# Nanobody design against Arabidopsis respiratory burst oxidase homolog J

The target was the FAD-binding FR-type domain of putative respiratory burst oxidase homolog protein J from Arabidopsis thaliana.

Target sequence: EHNHRVHIIKAIVYSGNVLALYMTKPQGFKYKSGMYMFVKCPDISKFEWHPFSITSAPGDEYLSVHIRALGDWTSELRNRFAETCEPHQKSKPSPNDLIRMETRARGANPHVEESQALFPRIFIKGPYGAPAQS

Starting nanobody, numbered sequentially: QVQLVESGGGLVQAGGSLRLSCAASGYTSSLSWMGWYRQAPGKERELVAGINLPGGTPYYADSVKGRFTISRDNAKNTVYLQMNSLKPEDTAVYYCAALESKYSSYDYWGQGTQVTVSS

Backbone model:
């Protein structure tokens, strides 16, 4: 069972207290629909792993999770990603109460540099769960 | 808003058994995962066990494998943690957690249920 540090491609904060994280996919990380993974953010807790359904398609070049920030850990995670966004960006209109804040990743290569030092550190382990069978 | 209610804790002698229950309500879509964490005094919460609700494979922390069994009640959104061969090291407040299918996470921590294992 191996932890993987991942690099954040982008983070989106929606008005419904949902944080979407898009991250690099570790080499050889394969999963099927319905599987989940654990996520840890050492900047919040060095030991606490939280489960999230993998919301990206198995063939996508990235991993994504969509996190409803209803608890103490998930709210802190959302807040830390929100603090990483530029606070002086003009607010974009949101016709459906969607508030979008993006953390920028470098160009097309999201694992390139130490510029990730401004983002919360994210580790994953998994995948877990049995794929649906019939 | 999802609400999770834990029950079944208590005081038990080492080697004994307890069965914890967690009932979920208030979710807006079906739950896809439920599980248990525990927190001993002065320590951070740690994951103990989890299960995908559509019949997935259980996950267990190494410290509880072979002693604890997670299961679900197909008629309700309720999961159970059967804890056998309990040790004083298992003493902690046990918390339930759940994932909604529509979103990937929910980390609500209720009041928990105390498990105390005396030697």
């Amino acid at each position: 069972e191996h932890n993987h540090r991942v690099h954040i491609i982008k983070a989106i904060v929606y008005s419904g207290n949902v944080l979407a994280l898009y991250m690099t996919k570790p080499q050889g990380f394969k999963y099927k629909s319905g599987m989940y993974m654990f996520v840890k953010c050492p900047d919040i807790s060095k030991f606490e792993w939280h489960p999230f359904s993998i919301t990206s398609a198995p063939g996508d070049e990235y991993l994504s999770v969509h996190i409803r920030a209803l608890g103490d850990w998930t709210s802190e995670l959302r807040n830390r990603f929100a603090e990483t966004c530029e606070p002086h960006q003009k607010s974009k209109p949101s016709p459906n109460d969607l508030i979008r804040m993006e953390t920028r990743a470098r160009g097309a290569n999201p694992h390139v540099e130490e510029s990730q030092a401004l983002f919360p550190r994210i580790f994953i382990k998994g995948p877990y769960g049995a794929p649906a069978q019939s | 808003q999802v609400q999770l209610v834990e029950s079944g804790g208590g005081l038990v002698q080492a080697g004994g058994s307890l069965r914890l229950s967690c009932a979920a309500s208030g979710y807006t879509s079906s739950l896809s995962w439920m599980g248990w964490y525990r927190q001993a005094p002065g320590k951070e919460r740690e994951l103990v066990a989890g299960i995908n609700l559509p019949g997935g494979t259980p996950y267990y922390a190494d410290s509880v494998k072979g002693r604890f069994t997670i299961s679900r009640d197909n008629a309700k959104n309720t999961v159970y943690l059967q804890m056998n061969s309990l040790k004083p090291e298992d003493t902690a407040v046990y918390y339930c957690a759940a994932l909604e299918s529509k979103y990937s996470s929910y980390d609500y921590w209720g009041q928990g249920t105390q498990v105390t294992v005396s030697s």

Every structure and binding outcome here came from computation, with nothing measured experimentally.

## CDR3 and the aromatic contacts

Step 1 made Y103→S in CDR3, removing a ring that lay against target V18 and R68. The calculation disfavored it relative to the starting design. No reliable pose emerged, but serine was probably too small to replace the ring's packing.

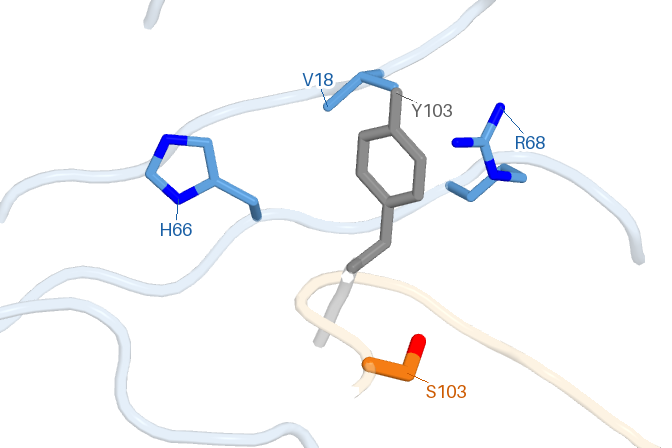
Y103→S near target V18, H66 and R68, with the old side chain gray, the new one orange and target residues blue. Dashes in these pictures mark polar contacts in a single prediction; the text follows the consensus of the predictions, so the two can differ.

Step 2 applied E100→D/S104→G/D107→Y to the starting design. E100 had formed a salt bridge with target R68, S104 had contacted target F52 and the H66 backbone, and D107 had hydrogen-bonded to target G71 and T74. The set was predicted to diminish binding, and its placement was uncertain. A shorter acid, a looser backbone or lost hydrogen bonds could each have contributed.

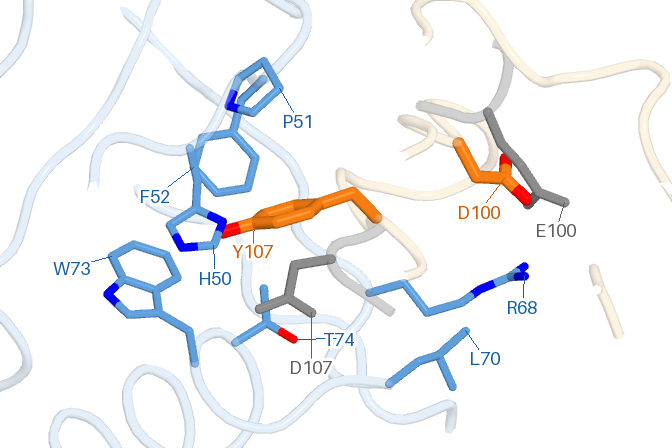
An overlay of D107→Y and E100→D near target H50, F52, R68 and T74.

Step 3 combined Y59→K/Y103→N/Y106→R. Y59 in CDR2 had rested on target F38 and Y128, and Y103 on target V18 and R68, while Y106 had no consistent partner. This variant was disfavored and could not be placed reliably. Trading aromatic rings for polar groups plausibly cost packing.

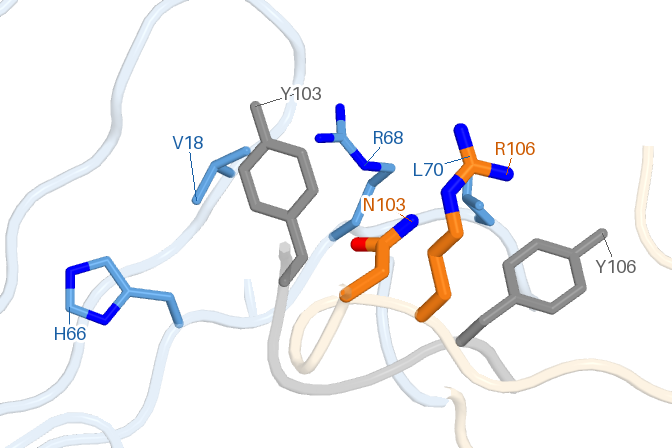
Y106→R and Y103→N beside target V18, H66, R68 and L70.

In step 4, W33→L replaced a CDR1 residue that covered target Y36 and P51 and hydrogen-bonded to Y36. Predicted binding fell, so the starting design remained the running best. The pose was unresolved, but leucine lacks both the broad face and the hydrogen-bond donor of tryptophan, which may explain the loss.

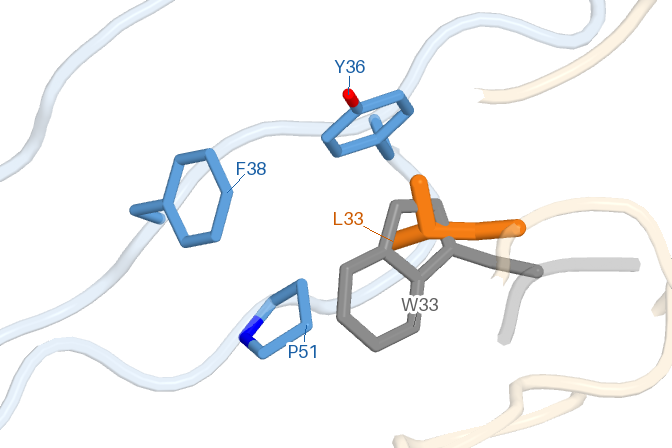
W33→L with target Y36, F38 and P51.

## The CDR2 edge and contacts near target R68

Step 5 introduced G55→S at a CDR2 position with no lasting target contact. It was favored by the calculation and became the running best. The serine also stayed clear of the target, while binder L99 gained contact with target Y36 and binder Y59 lost target F38. These shifts did not clearly explain the gain.

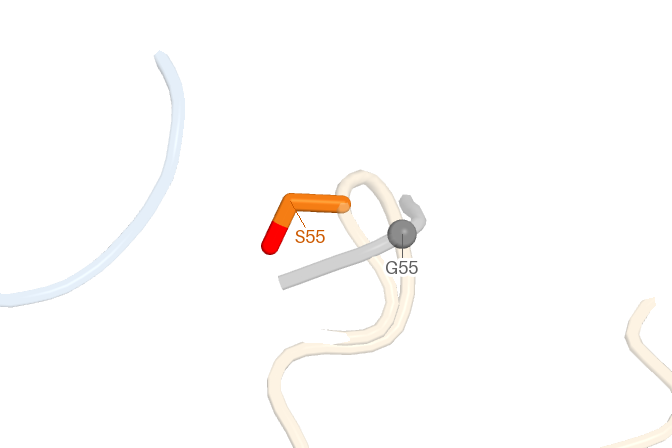
An overlay of G55→S, with no target residue near enough to draw.

Step 6 tested S105→N in CDR3, where the serine lay against target R68. The substitution was predicted to diminish binding and was dropped. With no dependable pose, the contacts offered no explanation.

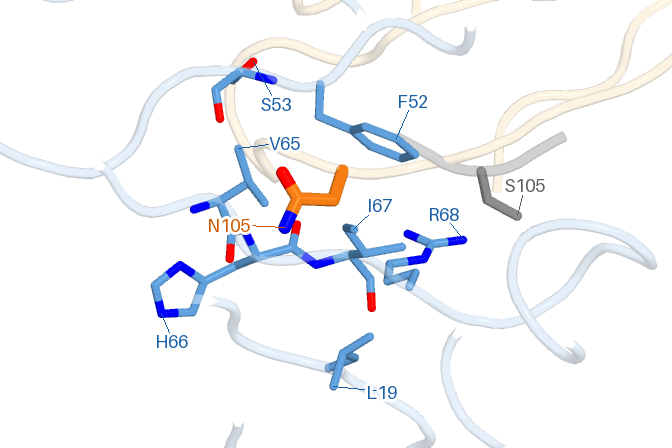
An overlay of S105→N among target F52, S53, H66 and R68.

Step 7 made P54→V, replacing a CDR2 proline that had no regular contact with the target. The calculation disfavored it and left its placement unclear. Proline restricts the backbone, so it may have helped shape the loop.

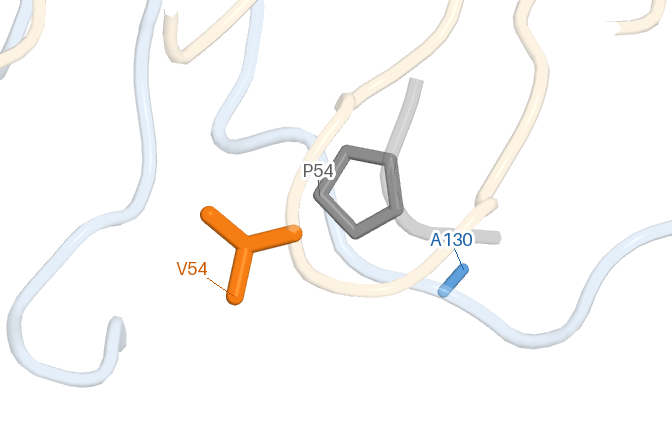
P54→V near target A130.

Step 8 joined W33→F/S105→A/D107→V. In the running best, W33 touched target Y36, F38 and P51, S105 touched target R68, and D107 touched target L70 and G71. Predicted binding dropped sharply, and no trustworthy pose was found. Shrinking W33 may have hurt as in step 4, but its effect could not be separated from the others.

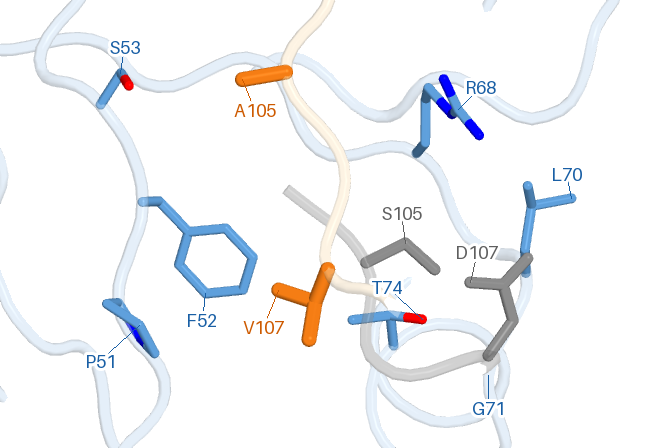
An overlay of D107→V and S105→A near target F52, R68, L70 and G71.

## Around target H50 to S53 and Y36

Step 9 tried S105→M, again replacing the serine beside target R68. It was predicted to boost binding greatly and joined S55 in the running best. Methionine reached target H50, P51, F52 and T74. Binder K102 gained backbone pairing with target S53, and binder Y59 regained target F38, although some packing elsewhere was lost. The long, flexible side chain probably covered a largely nonpolar patch that serine could not reach.

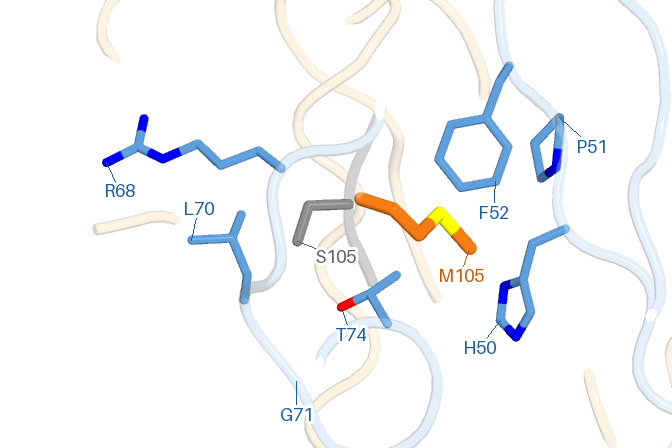
S105→M with target H50, P51, F52, R68 and T74.

In step 10, S104→T added a methyl group to a residue that now leaned on target R68. The calculation strongly disfavored it. Threonine touched target F52 and hydrogen-bonded to the P51 backbone, but binder K102 and Y103 lost their backbone pairing with target S53 and R68, respectively. Branching close to the main chain may have rearranged the loop at a cost the new contacts did not repay.

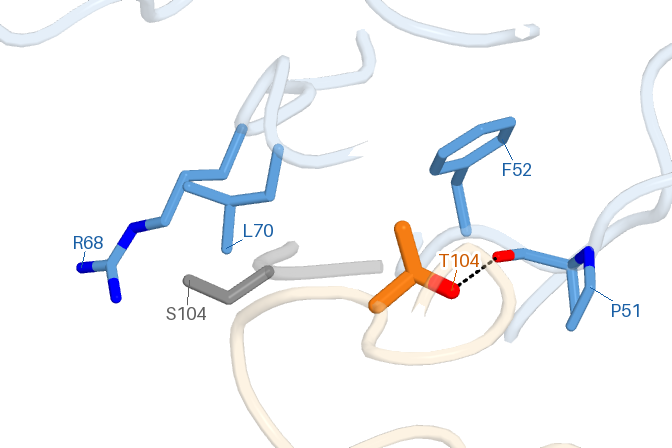
S104→T beside target P51, F52, R68 and L70.

Step 11 made S32→N at a CDR1 position without a stable target partner. Modelled binding was greatly diminished. The asparagine only grazed target G34 and Y36. Despite some gains elsewhere, binder Y59 left target F38 and Y128, and binder K102 lost its backbone pairing with target S53. The larger side chain may have nudged the nanobody out of position.

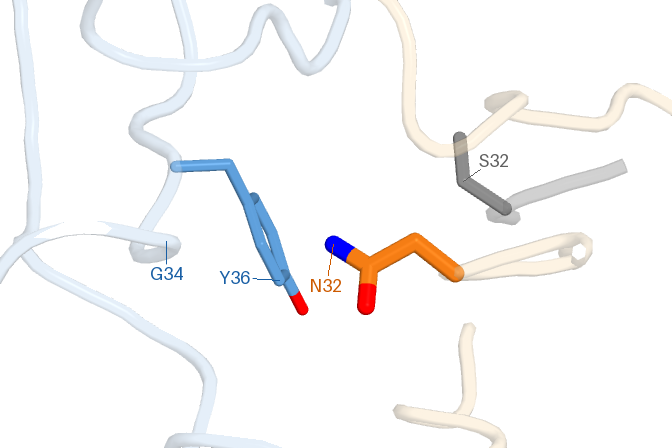
S32→N next to target G34 and Y36.

## CDR3 along the target strands

Step 12 brought together S104→L/M105→N/D107→F. S104 had touched target R68, M105 had covered target H50 to F52 and T74, and D107 had hydrogen-bonded along target G71 to T74 while sitting near the like charge of D72. The combination was strongly favored by the calculation and became the running best.

L104 now lay against target V18 and H66, and F107 against target H50 and P51. N105 contacted target F52 and S53, hydrogen-bonded to the S53 and H66 backbones, and paired its own backbone with target H66 and R68. Phenylalanine apparently took over part of methionine's patch and removed a charge repulsion, leaving asparagine free to engage the strands. No single substitution could be credited, and since N105 had been disfavored in step 6, its value seemed to depend on its neighbors.

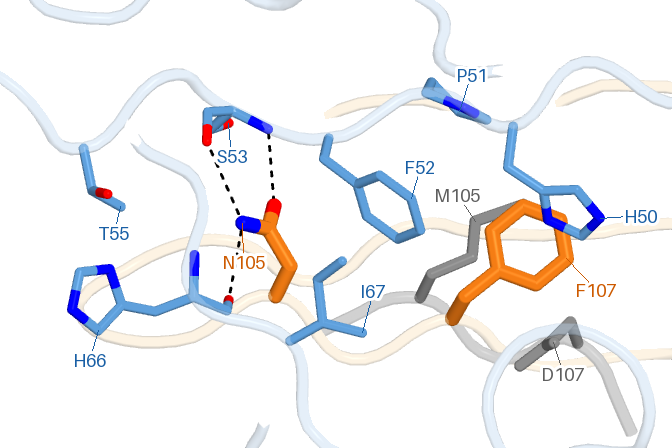
An overlay of M105→N and D107→F near target H50, P51, F52, S53 and H66.

Step 13 made N105→L, replacing the amide that bonded to the backbone of target S53 and H66. A large loss of binding was predicted, with no reliable pose. Leucine is similar in size but its side chain cannot hydrogen-bond, which suggested that this loop arrangement needed a polar group here.

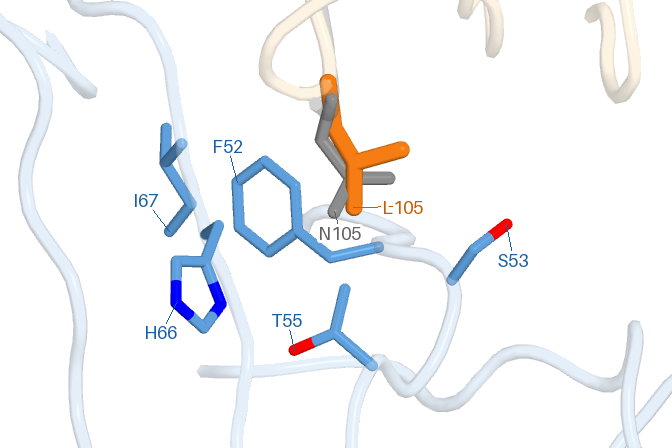
An overlay of N105→L near target F52, S53, T55 and H66.

Step 14 combined S101→K/Y103→L/F107→I. S101 had hydrogen-bonded to target S53, Y103 by now only brushed target T55 and H66, and F107 covered target H50 and P51. The calculation strongly disfavored the set. K101 and L103 made only glancing contacts, and I107 touched target H50 and F52. Binder Y108 also lost target L70, and binder W109 lost its hydrogen bond to target D72. The missing serine bond and aromatic face were both plausible causes.

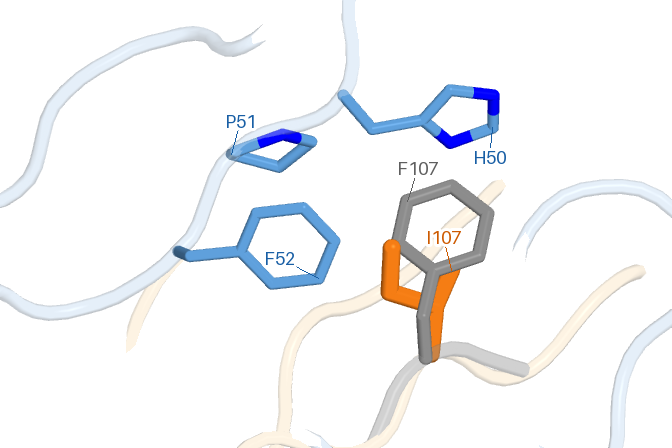
F107→I with target H50, P51 and F52.

Step 15 tested N105→I at the asparagine bridging target S53 and H66. This was predicted to diminish binding severely. Although the pose was uncertain, the result matched step 13 and again pointed to the amide's hydrogen bonds. Nonpolar methionine had been favored here only in the earlier loop, alongside S104 and D107.

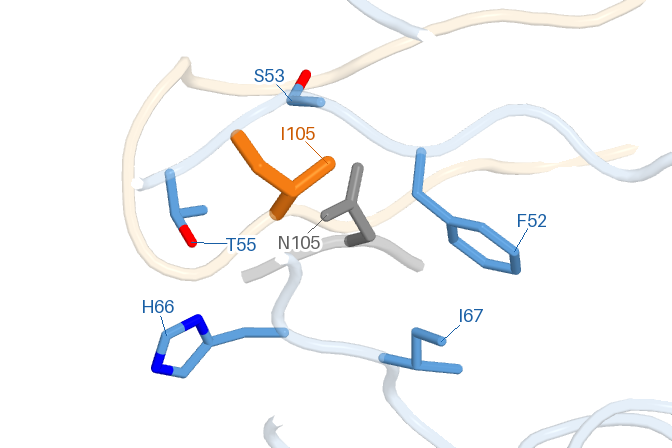
N105→I among target F52, S53, H66 and I67.

## The target Y128 patch and the CDR3 flanks

In step 16, Y59→F removed the hydroxyl from a CDR2 ring that touched target F38, K125 and Y128 and hydrogen-bonded to K125. Predicted binding was essentially unchanged, and the running best kept tyrosine. Phenylalanine held on to target F38 and Y128 but not K125, and the bond from binder W109 to target D72 also disappeared. The hydroxyl therefore seemed dispensable.

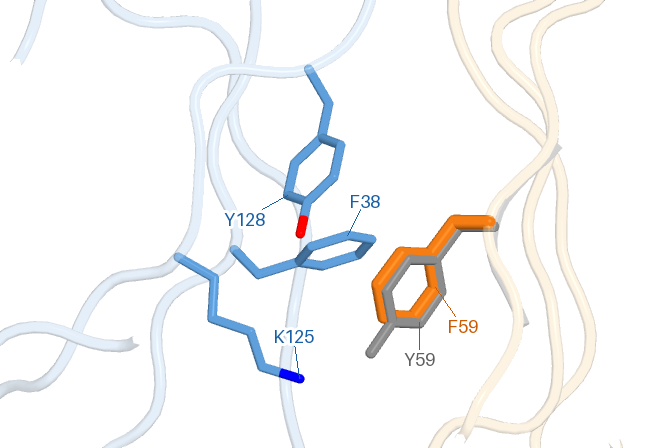
Y59→F beside target F38, K125 and Y128.

Step 17 made L99→G/L104→T/Y108→P. L99 had rested on target P51 and F52, L104 on target V18 and H66, and Y108 on target L70. The variant was heavily disfavored and had no dependable pose. Each substitution reduced nonpolar surface, and glycine and proline may also have altered the loop's shape.

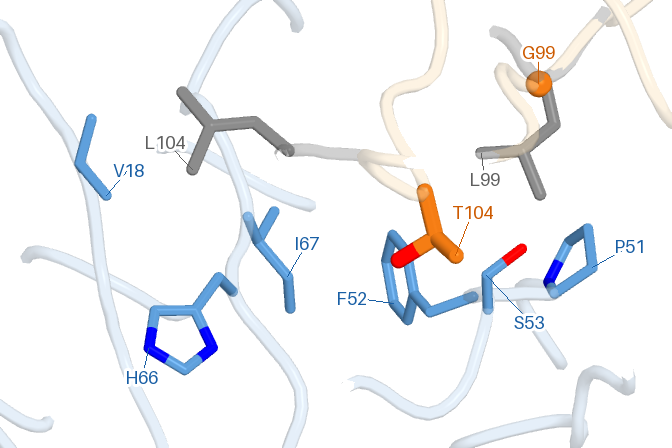
An overlay of L104→T and L99→G near target V18, P51, F52 and H66.

## The whole interface

The best design overall came from step 12 and carried G55→S/S104→L/S105→N/D107→F relative to the start. It was predicted to bind far better than the starting nanobody, and its interface was modelled with confidence.

Final sequence: QVQLVESGGGLVQAGGSLRLSCAASGYTSSLSWMGWYRQAPGKERELVAGINLPSGTPYYADSVKGRFTISRDNAKNTVYLQMNSLKPEDTAVYYCAALESKYLNYFYWGQGTQVTVSS

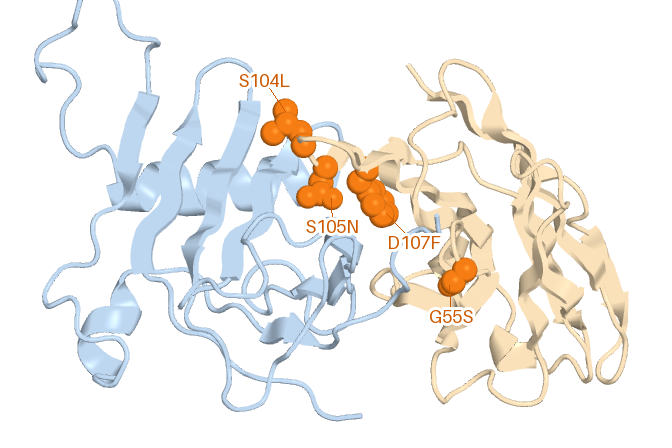
The final complex, with the target pale blue, the binder pale orange and side chains that differ from the start as orange spheres.

The predictions favored a CDR3 with a hydrogen-bonding center and large nonpolar flanks. Asparagine at 105 engaged the backbone of target S53, H66 and R68, but was favored only together with L104 on target V18 and H66 and F107 on target H50 and P51. Binder L99 and Y108 extended this packing, and S101 added a hydrogen bond to target S53, though these were changed only in combinations.

Outside CDR3, the calculation preferred tryptophan at 33 against target Y36, F38 and P51, and accepted either tyrosine or phenylalanine at 59. It also preferred S32, P54 and S55, none of which held a steady contact. Framework residues Y37, E44, R45, L47 and W109 completed the modelled interface, including salt bridges from R45 to target E48 and D72, but were never varied.

The predictions argued against shrinking W33, enlarging S32 to asparagine, replacing P54 with valine, placing threonine at 104, or putting a branched nonpolar side chain at 105 once that residue faced the target backbone.